# Designing a nanobody against bacterial mannose-6-phosphate isomerase

The surface this nanobody covers on bacterial mannose-6-phosphate isomerase is a patch of loops and adjoining strands. Much of it is polar, with aspartates, arginines and accessible backbone set beside a few hydrophobic side chains.

Target sequence: MIEKISLLPEADRLTEFWSQRVLAQGNGTLFKVAKGIGSTTWHRHDDQDETFLLLEGTLTVQLRDGDVELSPGDLLVIPRGVEHCPRADDEVKFLLVGPEITSTAAGGKPAWS

Starting nanobody: EVQLVESGGGLVQPGGSLTLSCAASGFTVSDADMAWYRQAPGKKRELVAGVIVKGKPYYMDSVKGRFTISRDNAKNSVYLQMNSLRAEDTAVYYCAAFIRSNRGDPYWGQGTLVTVSS

Folding the sequences together gives this model.
């Protein structure tokens, strides 16, 4: 069955900040929603680019050489290997787009048993 | 040299209260986003509550209404008032500082253990 997904209502159901919920998958790509406020830790993904699409609020994506401010409707691709640190002064809701996770939270391979 | 020193953890019965303190040195707490995280045995460290530079507090849903974060600029400290404690609140609680002039590299305290048990 083909069903639409309404991103903002799904973001409103999130119970944790800076935690991603996978909503859909297509062409080997995951579509994930998250909400945030305050600061996160610096991190990077060595095996995937990470795409942000801001849905609501204002998100500052800190980079080591300068910040990028996103408003609703803005899209930003963080290339693999680039450290970044999202921060928000009020609640934000955003879509993350990328391949199935192939790395740990710090950008390594997932642990397989 | 940045330091965060947590205190106030201990054993408490369900429904009880504790106040956690985080004394900061080496920076001014109003220049940072300050947060409390917790880590229960076998679980990942999770955000509990925070206060941004401008003073706006925020909470994870499971603690909203029970926990209150506050910042005392005169004492350069952050507090977590925990009321109506439950067994699932048992964890090591960590104070974190994300200093804005330092582009958000976090500093962590050593943690204080909170045990909620009959």
């Amino acid at each position: 069955m083909i069903e639409k997904i309404s991103l903002l209502p799904e973001a409103d159901r999130l119970t944790e900040f800076w935690s991603q919920r996978v909503l859909a998958q297509g062409n080997g790509t995951l579509f994930k929603v998250a909400k945030g406020i305050g600061s996160t830790t610096w991190h990077r993904h060595d095996d995937q680019d990470e795409t942000f699409l801001l849905l609501e609020g204002t998100l500052t994506v800190q980079l080591r050489d300068g910040d990028v401010e996103l408003s609703p409707g803005d899209l930003l691709v963080i290339p693999r290997g680039v450290e970044h640190c999202p921060r928000a002064d009020d609640e934000v809701k955003f879509l993350l787009v990328g391949p199935e996770i192939t790395s740990t939270a710090a950008g390594g391979k997932p642990a397989w048993s | 040299e940045v330091q965060l020193v947590e205190s106030g953890g201990g054993l408490v019965q369900p429904g009880g209260s504790l106040t956690l303190s985080c004394a900061a040195s080496g920076f001014t707490v109003s220049d940072a986003d300050m947060a409390w995280y917790r880590q229960a045995p076998g679980k990942k460290r999770e955000l509990v509550a925070g206060v941004i530079v401008k003073g706006k507090p925020y909470y994870m849903d499971s603690v909203k209404g029970r926990f209150t974060i506050s910042r005392d600029n005169a004492k350069n400290s952050v507090y977590l008032q925990m009321n109506s404690l439950r067994a699932e609140d048992t964890a090591v609680y960590y104070c974190a500082a994300f200093i804005r002039s330092n582009r958000g590299d976090p500093y962590w305290g050593q943690g204080t253990l909170v045990t909620v048990s009959s």

All structures and binding outcomes here are computed predictions, not measurements. Numbering runs sequentially along each chain and follows no antibody scheme.

At the start, the binder's first recognition loop, CDR1, meets target Ser39. CDR2 lies across target Phe17, Ile37, Gly38 and the acidic pair Asp89 and Asp90, while CDR3 reaches target Trp42, Arg64, Asp67 and their neighbours. Every substitution below is in the binder, and the starting design is the first running best.

Trial 1. Asp33 goes to Thr, Arg103 to Pro and Asp105 to Pro. Asp33 hydrogen-bonds to target Ser39, Arg103 bonds to target Trp42, Leu63 and Asp67, and Asp105 pairs with target Arg64. Predicted binding is greatly reduced, and the variant cannot be placed reliably. Lost polar contacts and a stiffened CDR3 are both plausible causes, but their effects cannot be separated.

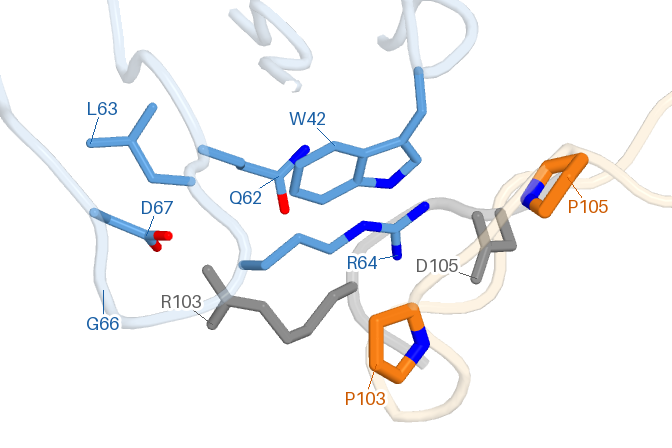
Arg103 to Pro and Asp105 to Pro, overlaid on the earlier pose near target Trp42, Arg64 and Asp67, with old side chains gray, new ones orange and target residues blue. In every panel, a dashed line is a polar contact in that particular model; some don't hold up in repeat predictions, and the text doesn't count them.

Trial 2. Phe98, which rests against target Ser39 and Thr40, changes to His. The design ranks far worse, with no dependable pose. Histidine keeps a ring but is smaller and more polar, so this spot probably favors nonpolar packing.

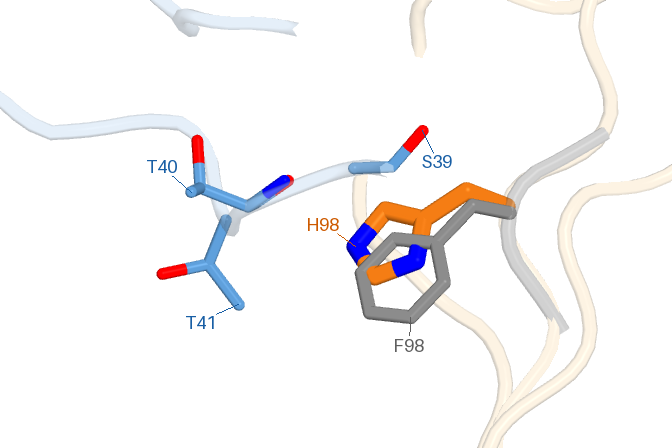
Phe98 to His, overlaid on the earlier pose beside target Ser39, Thr40 and Thr41.

Trial 3. The substitutions are Ile52 to Thr and Asn102 to Ser. Ile52 lies against target Asp89, while Asn102 has no consistent partner. Predicted affinity increases, and both are carried into the new running best. Thr52 still touches Asp89, hydrogen-bonds to its backbone and also meets target Ile37. Nearby, binder Lys54 gains a salt bridge to Asp89, and binder Asp33 settles against target Gly38. Ser102 stays unengaged, so the threonine hydroxyl is the likelier contributor, although it is never tested alone.

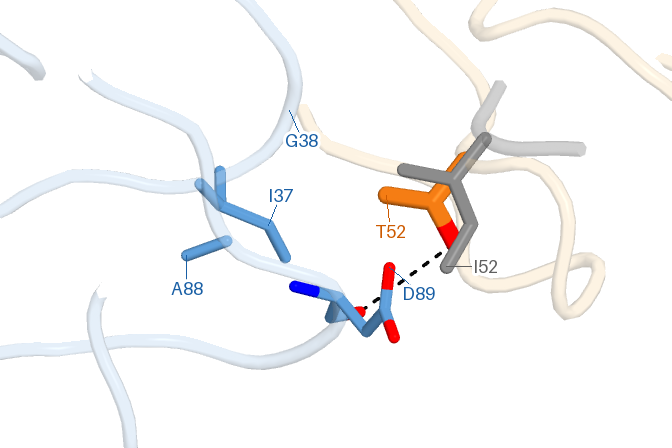
Ile52 to Thr, with target Ile37, Gly38, Ala88 and Asp89.

Trial 4. Gly104, which only grazes target Trp42, becomes Ser. Predicted affinity falls sharply, and no reliable complex emerges. So light a contact does not explain the drop. Perhaps CDR3, in its present sequence, needs glycine's small size or backbone freedom.

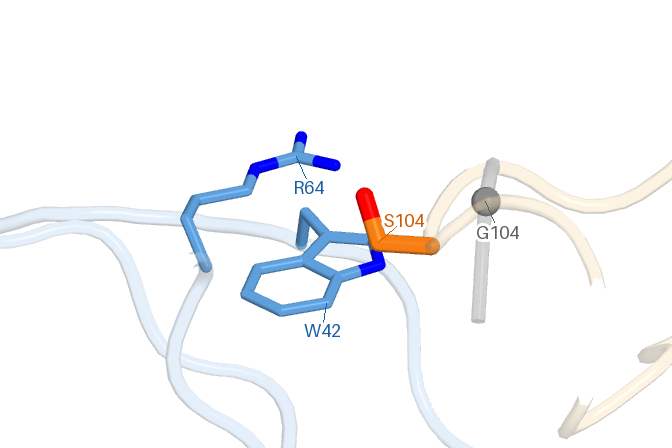
Gly104 to Ser, overlaid on the earlier pose near target Trp42 and Arg64.

Trial 5. Val53 to Gln is combined with Gly104 to Ser. Val53 makes no lasting target contact, and Gly104 brushes target Trp42. This variant ranks far below the running best, and its placement is uncertain. The serine alone is enough for such a loss in this background, so we learn little about the glutamine.

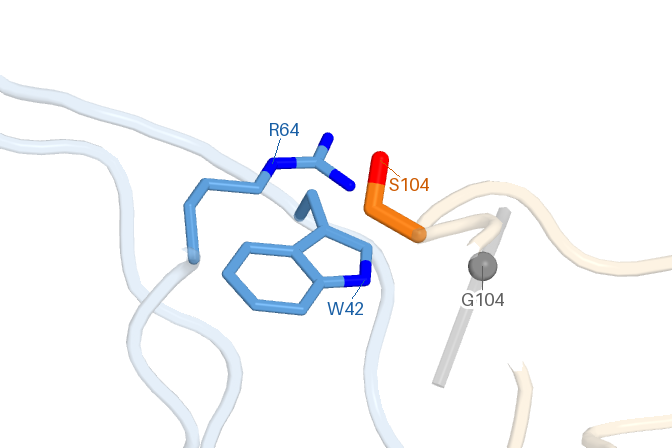
Gly104 to Ser from this pair, laid onto the earlier pose by target Trp42 and Arg64.

Trial 6. Val53 goes to Trp and Asp105 to Pro. The valine has no regular partner, and Asp105 now only skims target Trp42 and Arg64. The pair is expected to reduce affinity greatly and gives no trustworthy pose. With little direct contact to lose, added bulk or altered loop shape seems the likelier cause.

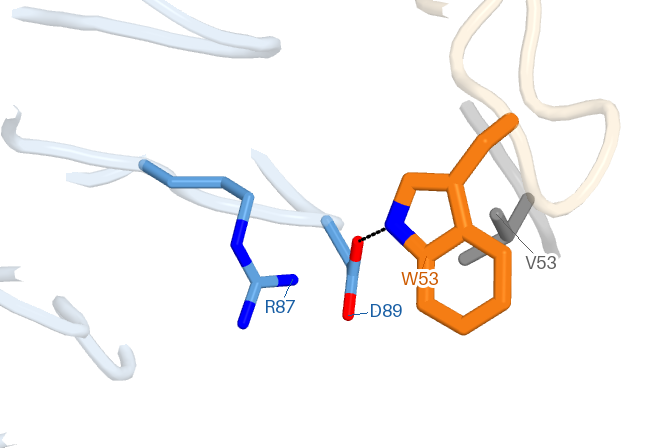
Val53 to Trp, with target Arg87 and Asp89.

Trial 7. Val53 to Thr accompanies Arg103 to Gly. Unlike the unengaged valine, Arg103 forms a salt bridge with target Asp67, hydrogen-bonds to the backbone of target Leu63, and uses its own backbone to bond to target Trp42. Predicted binding is much reduced, leaving the docking unresolved. Removing the arginine's long, charged reach is a reasonable explanation, though Thr53 may contribute.

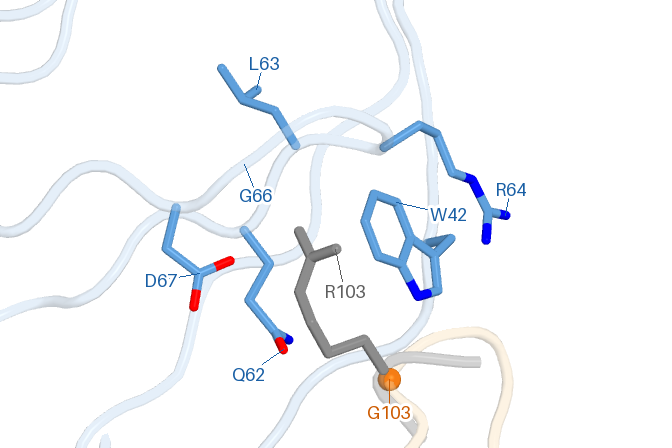
Arg103 to Gly, overlaid on the earlier pose near target Trp42, Leu63 and Asp67.

Trial 8. Here Asp33 changes to Tyr, Lys56 to Glu and Tyr59 to Arg. Asp33 bonds to the side chain and backbone of target Ser39, Lys56 pairs with target Asp90, and Tyr59 lightly touches target Phe17. The design ranks far worse and finds no convincing position. Tyrosine may crowd the Ser39 loop, and glutamate would put a negative charge next to Asp90.

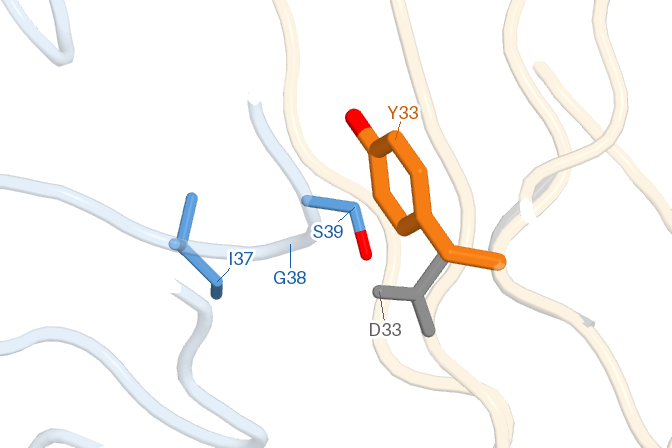
Asp33 to Tyr, overlaid on the earlier pose beside target Ile37, Gly38 and Ser39.

Trial 9. Tyr58 goes to Pro, Arg100 to Gln and Arg103 to Ser. Tyr58 covers target Phe17, Ile37 and Gly38. Arg100 pairs with target Asp89 while lying against the like-charged Arg87, and Arg103 holds target Trp42, Leu63 and Asp67. Predicted affinity decreases steeply, with no credible pose. An aromatic face and both arginines disappear together, so no single substitution can be blamed.

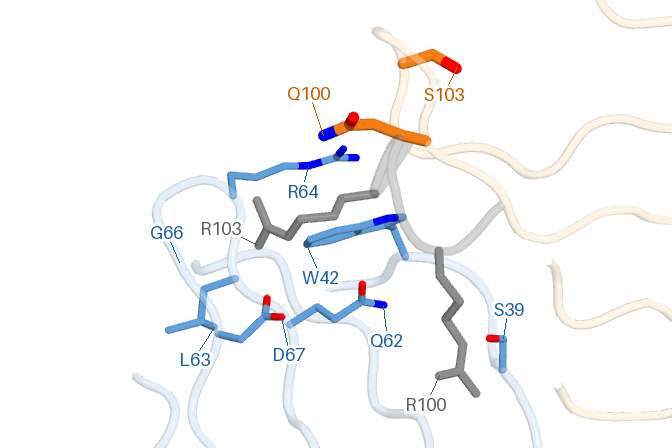
Arg100 to Gln and Arg103 to Ser, overlaid on the earlier pose near target Trp42, Leu63 and Asp67.

Trial 10. Tyr58 to Ile changes the residue over target Phe17, Ile37 and Gly38, while Gly104 to Tyr changes the one beside target Trp42. The variant ranks far worse, and its contacts cannot be read reliably. It may lose packing in CDR2 while overcrowding CDR3.

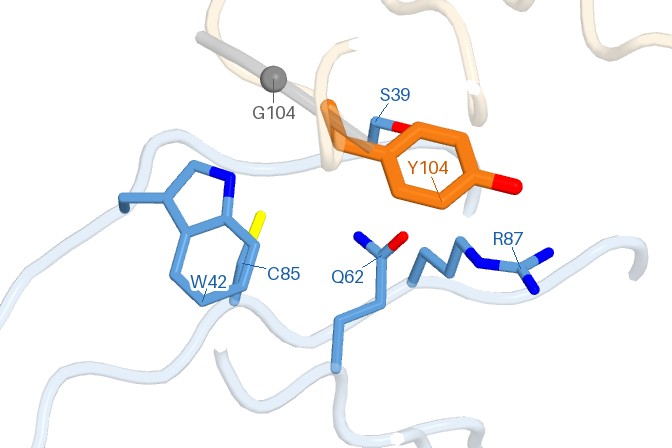
Gly104 to Tyr, overlaid on the earlier pose among target Trp42, Gln62 and Arg87.

Trial 11. Tyr58 alone is changed to Val, at the same patch of target Phe17, Ile37 and Gly38. Predicted binding is greatly reduced, and no settled pose results. A short, branched side chain probably cannot span the surface that the flat ring covers.

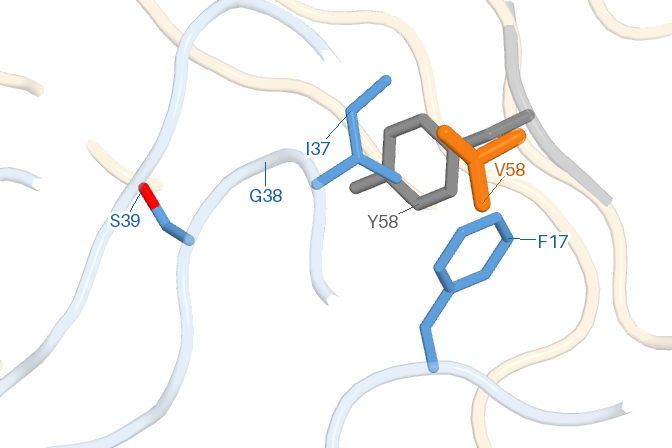
Tyr58 to Val, overlaid on the earlier pose against target Phe17, Ile37 and Gly38.

Trial 12. Pro106, in contact with target Thr41, becomes Gln. This is expected to reduce affinity, though less drastically than the preceding substitution. Gln106 still meets Thr41, so the contacts do not account for the difference. Proline may help hold CDR3 in shape.

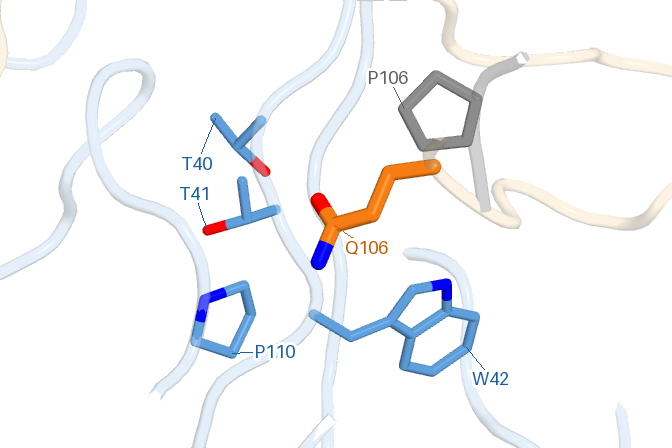
Pro106 to Gln, with target Thr40, Thr41, Trp42 and Pro110.

Trial 13. Arg103 to His replaces the residue bonded to target Trp42, Leu63 and Asp67. The design ranks worse, so the running best is still that of trial 3. His103 leans on Trp42 and makes backbone hydrogen bonds to it and to target Arg64, but the Leu63 bond and Asp67 salt bridge are gone. A shorter, mostly neutral side chain apparently cannot make up for them.

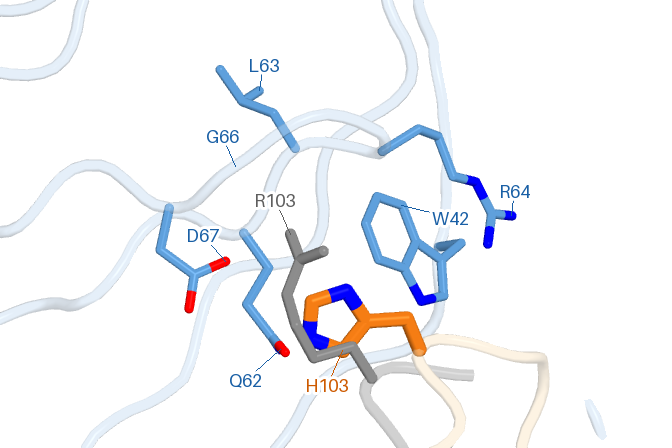
Arg103 to His, with target Trp42, Leu63, Arg64 and Asp67.

Trial 14. Lys56 goes to Asn, Ser101 to Asp and Gly104 to Ser. Lys56 forms a salt bridge with target Asp90, Ser101 has no stable contact, and Gly104 grazes target Trp42. Predicted binding is improved, and all three enter the running best. Asn56 hydrogen-bonds to target Asp90 and the backbone of Asp89, while the backbone of Asp101 bonds to target Arg64. Ser104 pairs backbone to backbone with Trp42 and hydrogen-bonds to target Glu83. In exchange, binder Lys54 loses its salt bridge to Asp89, Phe98 leaves target Thr40, and Arg103 gives up its bond to Trp42. Since Ser104 alone ranks far worse in trial 4, its value seems to depend on its companions, perhaps because Asp101 shifts the loop.

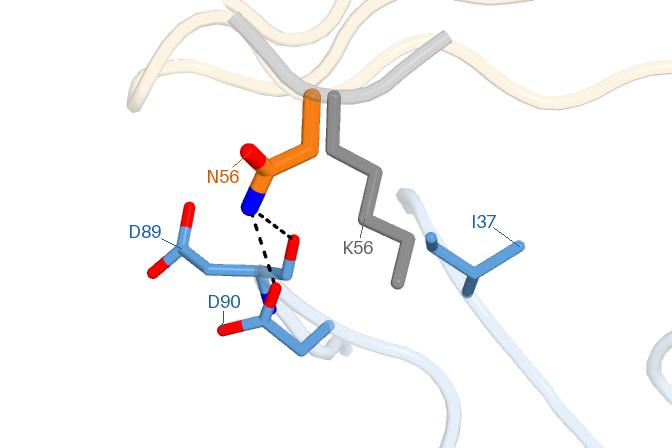
Lys56 to Asn, with target Ile37, Asp89 and Asp90.

Trial 15. Asp33 to Tyr is paired with Tyr58 to Ile. Besides holding target Gly38 and Ser39, Asp33 now forms a salt bridge with target Arg87, close to the like-charged Asp89. Tyr58 still covers target Phe17, Ile37 and Gly38. A large decrease in predicted affinity follows, with no reliable docking. Both substitutions plausibly loosen the hold on the target loop from Ile37 to Ser39.

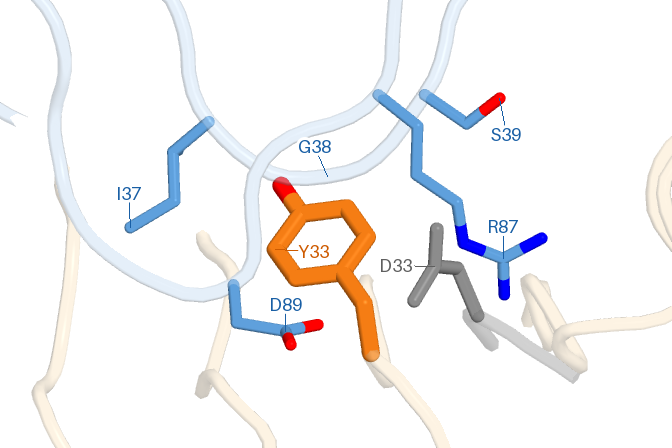
Asp33 to Tyr, with target Gly38, Ser39, Arg87 and Asp89.

Trial 16. Tyr58 to Ile comes with Phe98 to Leu, replacing the ring over target Phe17, Ile37 and Gly38 and the ring against target Ser39. The variant ranks far worse and has no well-defined pose. Both new side chains are hydrophobic, which suggests that shape and reach also matter at one or both sites.

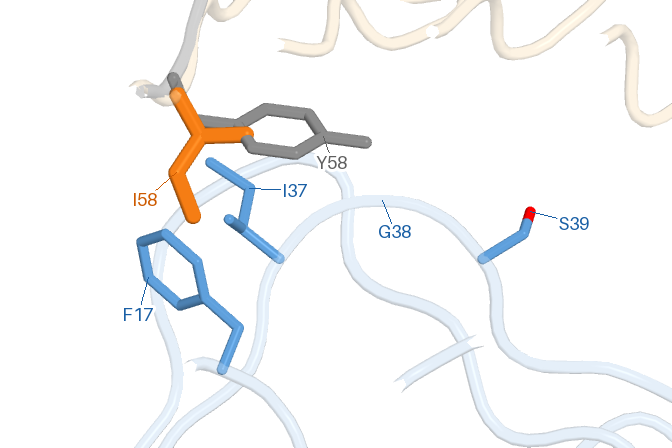
Tyr58 to Ile, overlaid on the earlier pose near target Phe17, Ile37 and Gly38.

Trial 17. Asn56, hydrogen-bonded to target Asp90 and the backbone of Asp89, changes to Thr. The substitution is expected to enhance affinity and is kept. Thr56 preserves those bonds and adds packing against target Ile37, probably because it offers a methyl group beside its hydroxyl. Farther away, binder Arg45 and Phe98 gain contact with target Trp112, which may also help.

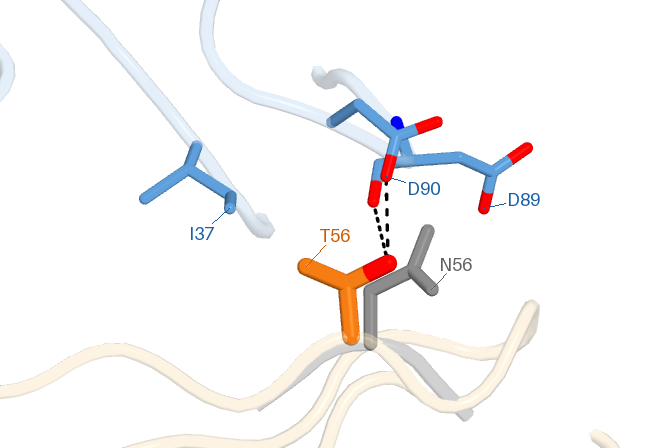
Asn56 to Thr, with target Ile37, Asp89 and Asp90.

The best design overall is that of trial 17, which ranks far better than the start. It carries Ile52 to Thr, Lys56 to Thr, Ser101 to Asp, Asn102 to Ser and Gly104 to Ser, and its interface is predicted with confidence.

Final nanobody: EVQLVESGGGLVQPGGSLTLSCAASGFTVSDADMAWYRQAPGKKRELVAGVTVKGTPYYMDSVKGRFTISRDNAKNSVYLQMNSLRAEDTAVYYCAAFIRDSRSDPYWGQGTLVTVSS

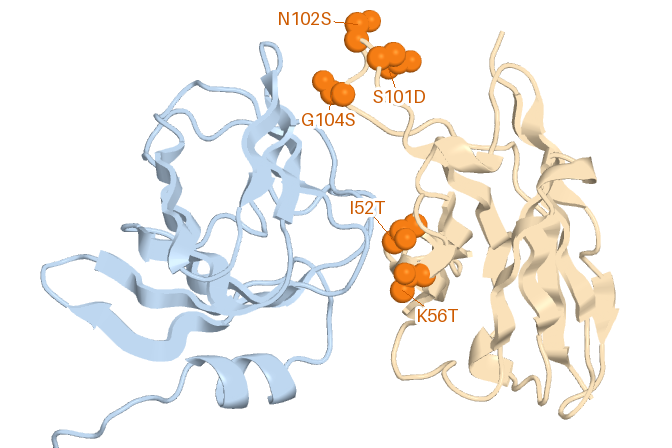
The whole final complex, with the target pale blue, the binder pale orange and side chains that differ from the start as orange spheres.

Against this target, the predictions favor short hydrogen-bonding side chains alongside aromatic packing. Threonines at binder positions 52 and 56 suit the junction of target Ile37 and the Asp89 backbone, while binder Lys54 supplies a positive charge for target Asp90. Binder Asp33 holds target Ser39 and Arg87, and the rings of Tyr58 and Phe98 cover the target's Ile37 to Ser39 loop. In the final model, target Trp112 is also surrounded by binder Tyr37, Arg45, Phe98, Pro106 and Trp108, so the framework shares in the interface.

In CDR3, the predictions favor an arginine reaching target Asp67 and the Leu63 backbone. Arg103 does this at the start, and Arg100 does it in the final design. Binder Ser104 suits target Trp42 and Glu83, but is favored only alongside the changes at positions 56 and 101.

The clearest things to avoid, each predicted to reduce binding on its own, are valine at binder position 58, histidine at 98 or 103, and glutamine at 106. Tyrosine at 33, glutamate at 56 and new prolines in CDR3 also look unfavorable, though that evidence comes only from combined substitutions.